Researcher: A methionine lies beside a glycine-rich loop at this site on holo-[acyl-carrier-protein] synthase, our target for a 67-residue minibinder.

The target sequence is MIIGTGIDIIEIDRIKAAIIRQSFVERVFTLSERQYCESRGLQKASSYAARFAGKEAIMKAFGTGLAGGSLQDIEIFLNDKGCPHVNLSGQFAALARELGVSSIHISLTHAREYAAAQAILWGGK

The starting binder is QEDKKKKQEEQLEELLEEAEEKFKKGEISEEEYFFYLDLIEEAEEANEGDDDDAFEIYMEIVKELLQ

This is the structural model for those sequences.
């Protein structure tokens, strides 16, 4: 069953401005996410924006009652086929186990000006 | 509980004023200013919902960006 859903949209130019600050990038994005996004050339800002929206969509899908932690505890990566997946760690992983989340489904998209993400927490007890 | 919410609201107001001043002085771009406003709004929603953990996540990001 669906345990939670979240959606988020953000202007790519806002993220483009924020990622100029290395401290922001290092606080929010994992090393693996940074390595991928920095390799994207002209799509660097949109790749970061989609992942930021993805992290926010995951937080919204959990709703209230988040156990502390960092946005780095929500890692978004692409598999060999280019499909987005989520690794949870720390307090977010603990909350997912408590709620009975068995799988997380995420979709990322962007247009010229915006990036968006949708997340579904799936499971059942 | 009410005292904590009020203190956290005061912290957000201070960050909002700082962001506005930097924008007016040209120290941050319009895109940076609106992103900081988005983060402050997320922190305010967390505070209203008694979500101290989400509040701290967004608060620390805004503080880092304003340094």
């Amino acid at each position: 069953m669906i345990i939670g859903t979240g959606i988020d949209i953000i202007e790519i130019d806002r993220i483009k401005a924020a990622i100029i600050r290395q401290s922001f990038v290092e606080r929010v994005f994992t090393l693996s996410e940074r390595q991928y996004c920095e390799s994207r050339g002209l799509q660097k800002a949109s790749s970061y924006a989609a992942r930021f929206a993805g992290k926010e969509a995951i937080m919204k899908a959990f709703g209230t009652g988040l156990a502390g932690g960092s946005l780095q505890d929500i890692e978004i990566f692409l598999n060999d086929k280019g499909c987005p997946h989520v690794n949870l760690s720390g307090q977010f992983a603990a909350l997912a186990r408590e709620l009975g989340v068995s799988s997380i489904h995420i979709s990322l998209t962007h247009a010229r000006e915006y990036a968006a993400a949708q997340a579904i927490l799936w499971g059942g007890k | 509980q009410e005292d904590k919410k009020k203190k956290q609201e005061e912290q957000l107001e201070e960050l909002l004023e700082e962001a506005e001043e930097k924008f007016k002085k040209g120290e941050i771009s319009e895109e940076e200013y609106f992103f900081y406003l988005d983060l402050i709004e997320e922190a305010e929603e967390a505070n209203e919902g008694d979500d101290d953990d989400a509040f701290e996540i967004y608060m620390e990001i805004v503080k880092e960006l304003l340094q």

Modeller: Every structure and binding outcome here is computed rather than measured. The starting binder has no reliably predicted placement.

Researcher: Tell me what the binder substitutions E31→N/Y58→H do to affinity.

Modeller: They raise predicted affinity, giving us the current lead. N31, in binder helix 2, rests against target D13, where glutamate might be repelled. H58, in helix 3, hydrogen-bonds to target E56 and touches M59. Either substitution could be responsible.

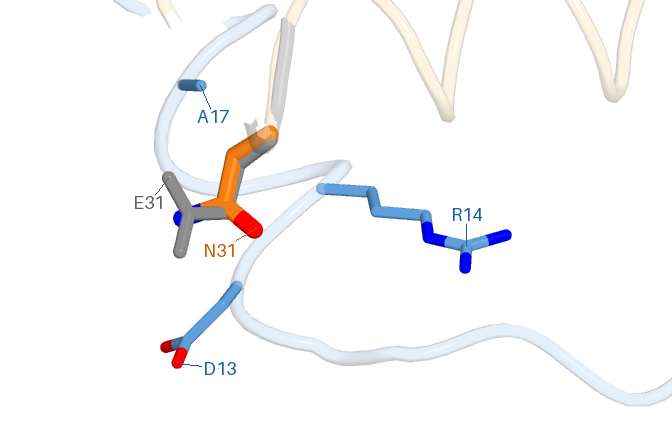
E31→N near target D13, R14 and A17, with old side chains gray, new ones orange and target residues blue. Here and below, any dashes link polar atoms that lie close in one sampled model; the discussion ignores those that don't recur across predictions.

Researcher: Is E42→Q/E64→P an upgrade?

Modeller: No, more of a predicted sidegrade, so the lead stays. In helix 2, Q42 removes repulsion from target D8 and E56 but forfeits a salt bridge to K60. In helix 3, P64 still touches target R27, losing the salt bridge there and the hydrogen bond to S23. Gains and losses may cancel.

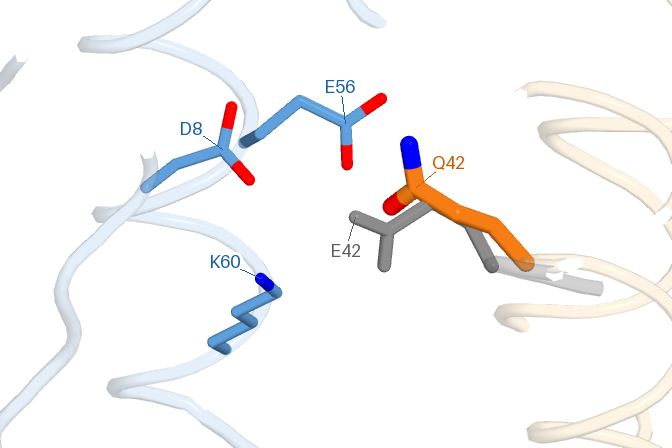
E42→Q with target D8, E56 and K60.

Researcher: Which better describes L65→Y: a stronger binder than the current lead, or a weaker one?

Modeller: A weaker one, by prediction, with no dependable placement. L65, in helix 3, nestles against target R21 and F24. Tyrosine may be too large or polar there.

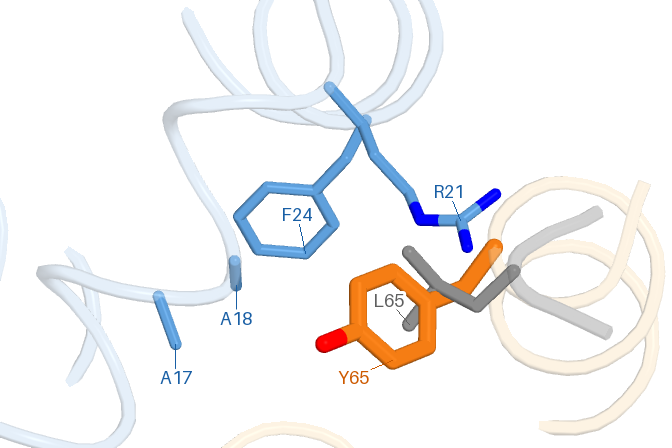
L65→Y with target A18, R21 and F24.

Researcher: Would F34→Q/Y36→W bind weaker than the current lead, or stronger?

Modeller: Weaker, the predictions say, and its position becomes uncertain. In helix 2, F34 lies against target R14, while Y36 only grazes R21. Losing the ring against arginine could matter, but the effects are inseparable.

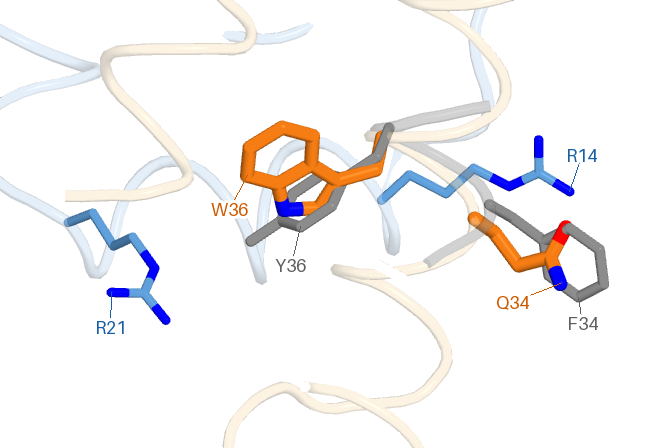
F34→Q/Y36→W with target R14 and R21.

Researcher: Is D53→W better, worse or the same for binding?

Modeller: About the same in the model, so we keep aspartate. D53, in helix 3, hydrogen-bonds to the target's loop backbone from L66 to G69. Tryptophan retains the G68 bond and reaches M59 and F92, but binder I57 loses G69 and F92. It looks like an even exchange.

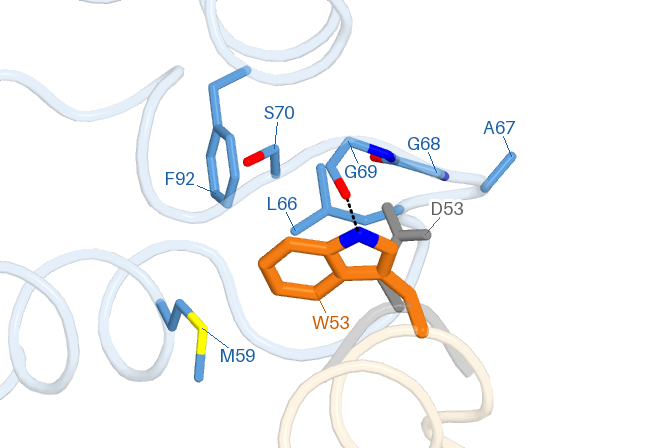
D53→W with target M59, L66, G68 and F92.

Researcher: Tell me what D51→N does to affinity.

Modeller: It leaves predicted affinity essentially unchanged and isn't adopted. This binder loop residue stays against target T64, and its hydrogen bond moves from the backbone of G65 to G63. Its charge seems dispensable.

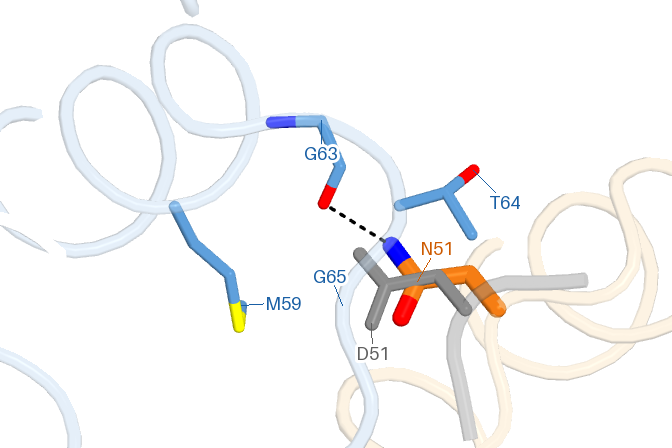
D51→N with target G63, T64 and G65.

Researcher: Is D38→S an upgrade?

Modeller: No, a predicted downgrade, without a settled binding position. D38, in helix 2, forms a salt bridge with target R14, which short, neutral serine cannot replace.

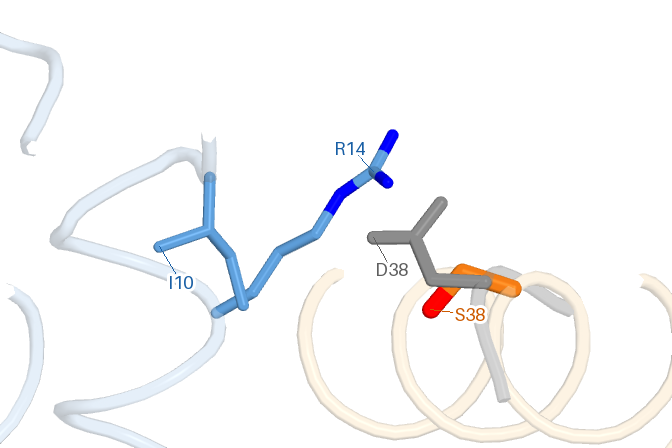
D38→S with target I10 and R14.

Researcher: Is D38→Y/E60→F a stronger binder than the current lead, or a weaker one?

Modeller: A much weaker one, computationally, and it cannot be placed reliably. The bridge to target R14 is again removed, while binder E60, in helix 3, only brushes target R27 in the lead. Losing that bridge fits both results at 38, though F60 may contribute.

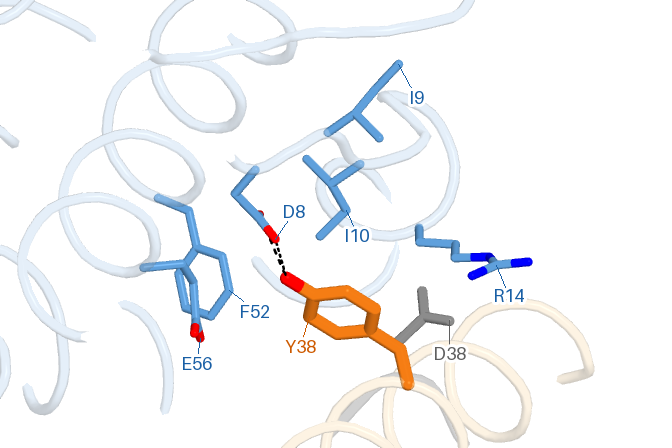
D38→Y with target I10, R14 and F52.

Researcher: Would E42→R bind weaker or stronger?

Modeller: Stronger, according to the prediction, and it becomes the current lead. Arginine turns repulsion from target D8 and E56 into salt bridges and hydrogen-bonds to the I9 backbone. That apparently outweighs having a like charge near target K60.

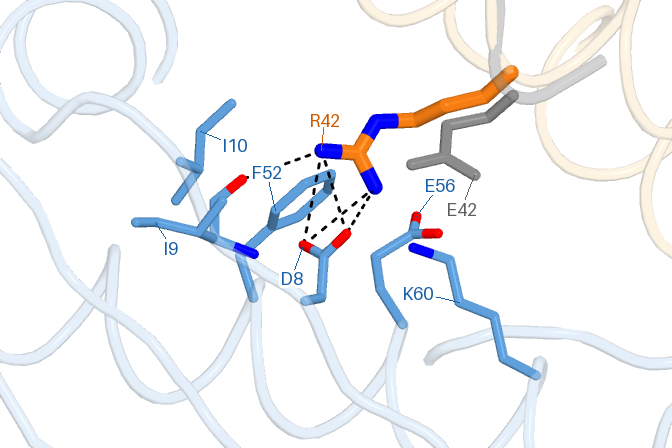
E42→R with target D8, I9, E56 and K60.

Researcher: Is D53→Y better, worse or the same?

Modeller: The same, roughly, as modelled, so the lead stands. Tyrosine trades hydrogen bonds to the backbone of target L66 and A67 for one to S70, and reaches M59 and F92. As with tryptophan, binder I57 loses G69 and F92, perhaps offsetting the gain.

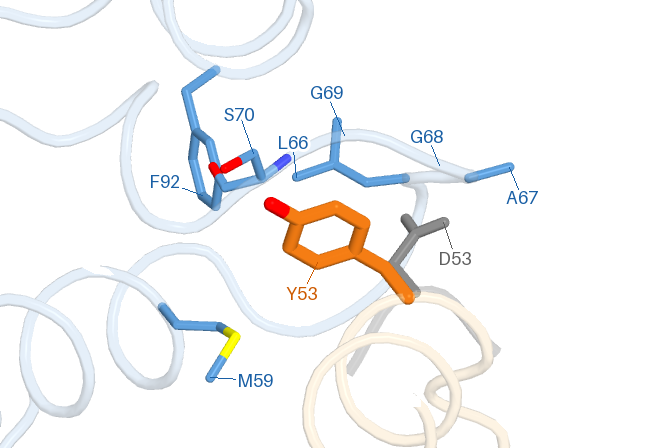
D53→Y with target M59, S70 and F92.

Researcher: Tell me what D53→V does to affinity.

Modeller: It lowers predicted affinity sharply, leaving no trustworthy placement. Valine's side chain cannot hydrogen-bond to target L66 and A67. Since large aromatics are tolerated, branching close to the backbone seems a likelier problem than size.

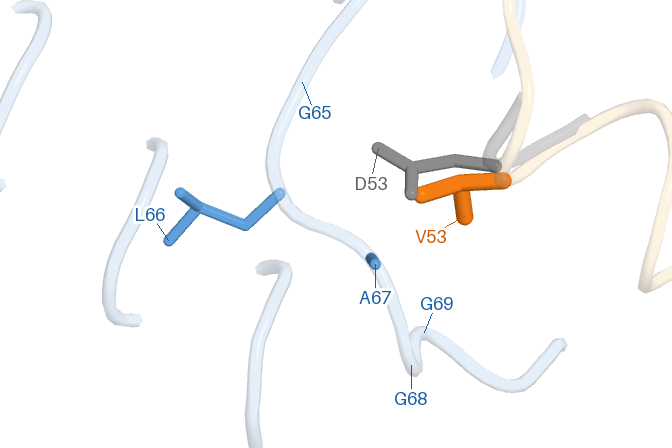
D53→V overlaid on the earlier design's pose, near target L66, A67 and G68.

Researcher: Is D50→E/D53→I an upgrade?

Modeller: No, a large predicted downgrade, again without a clear position. Binder loop residue D50 scarcely meets target T64. Isoleucine branches like valine, which fits the same explanation, although E50 isn't ruled out.

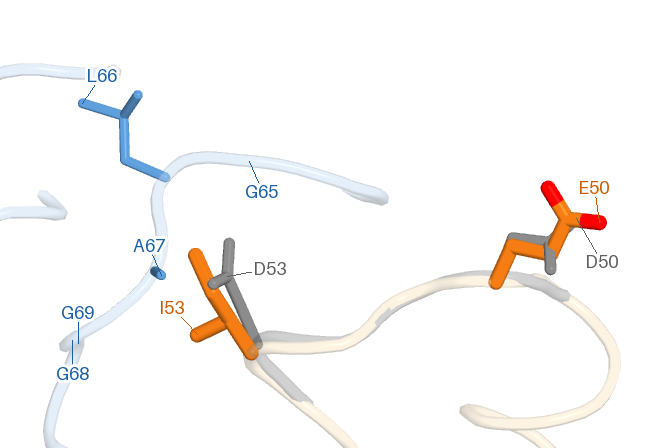
D50→E/D53→I overlaid on the earlier design's pose, near target L66, A67 and G68.

Researcher: Which describes R42→L: a stronger binder or a weaker one?

Modeller: A far weaker one in the prediction, with its placement unresolved. Leucine gives up the bridges to target D8 and E56 and the bond to I9. Glutamate and glutamine both allow a placement, so this charged patch probably needs a polar partner.

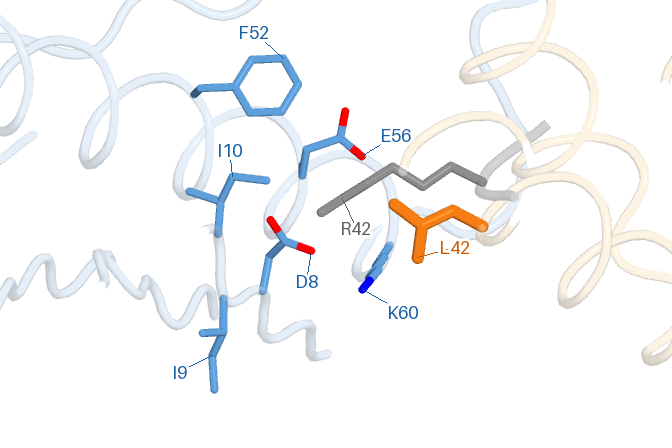
R42→L with target D8, I9, E56 and K60.

Researcher: Would N31→E/L39→F bind weaker or stronger?

Modeller: Much weaker, the model suggests, and no position is convincing. Binder residue 31 becomes acidic again beside target D13, while helix 2's L39, hardly in contact with target F52, grows bulkier. Repulsion or crowding could explain it.

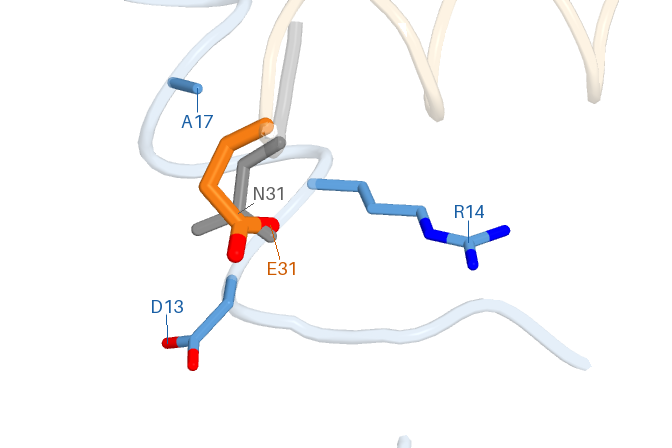
N31→E with target D13, R14 and A17.

Researcher: Is E32→L/E64→A better, worse or the same?

Modeller: Better, as predicted, making it the current lead. L32, in helix 2, covers target A18 as well as A17, a nonpolar surface suited to leucine. A64 loses the salt bridge to target R27 but stays against it, and its backbone hydrogen-bonds to S23. Binder I61 and L65 also gain target L71 and A18, respectively. Neither substitution can take sole credit.

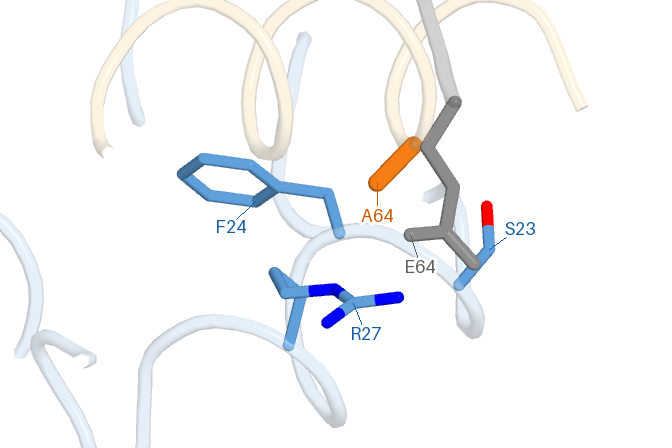
E64→A with target S23, F24 and R27.

Researcher: Tell me what A54→F does to affinity.

Modeller: It lowers computed affinity. In helix 3, phenylalanine presses against target M59, which alanine only skims. However, binder H58 loses its packing against E56 and M59, and D51 loses T64, suggesting the ring displaces useful neighbours.

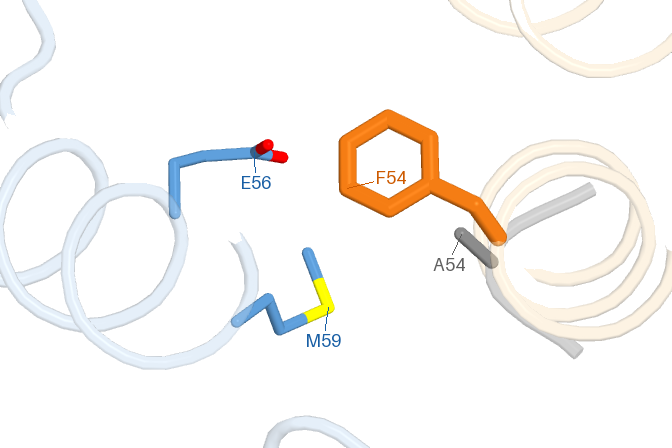
A54→F with target E56 and M59.

Researcher: Is D53→G an upgrade?

Modeller: Yes, a large predicted upgrade, and it is kept. Glycine gives up the hydrogen bonds to target L66 and A67 and makes only faint contact, while binder I57 gains G68. Removing the side chain may let the loop settle closer, though the contacts hardly explain so large a gain.

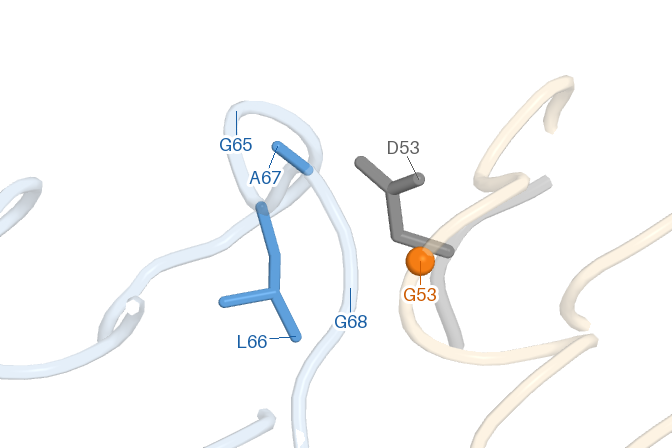
D53→G with target L66, A67 and G68.

Researcher: Which design is best overall, and what does this target want?

Modeller: The one carrying E31→N/E32→L/E42→R/D53→G/Y58→H/E64→A, with a confidently modelled interface and far better predicted binding than the start.

Its sequence is QEDKKKKQEEQLEELLEEAEEKFKKGEISENLYFFYLDLIERAEEANEGDDDGAFEIHMEIVKALLQ

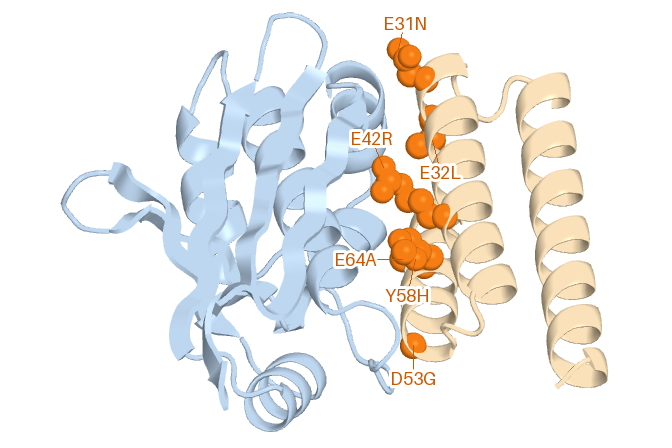
The final complex, with target pale blue, binder pale orange and side chains differing from the start as orange spheres.

Modeller: The predictions favor a nonpolar core on binder helices 2 and 3. F35 meets target I10, I15, F24 and F52; I57 meets M59, L71 and F92; I61 meets F24, V28 and L71; and L65 meets A18 and F24. Of these, only L65 is varied here.

Around that core, they favor arginine at binder 42 for target D8 and E56, glycine at 53 facing the loop, and a small residue at 54. The binder's N31, H58, L32 and A64 appear suitable, though they arrive in pairs. Retaining F34 and D38 near target R14 looks prudent, even though D38's bridge is not among the final contacts, and binder E60 pairs with target R27.

They disfavor valine and probably isoleucine at binder 53, leucine at 42, serine at 38, tyrosine at 65, phenylalanine at 54 and possibly an acid at 31.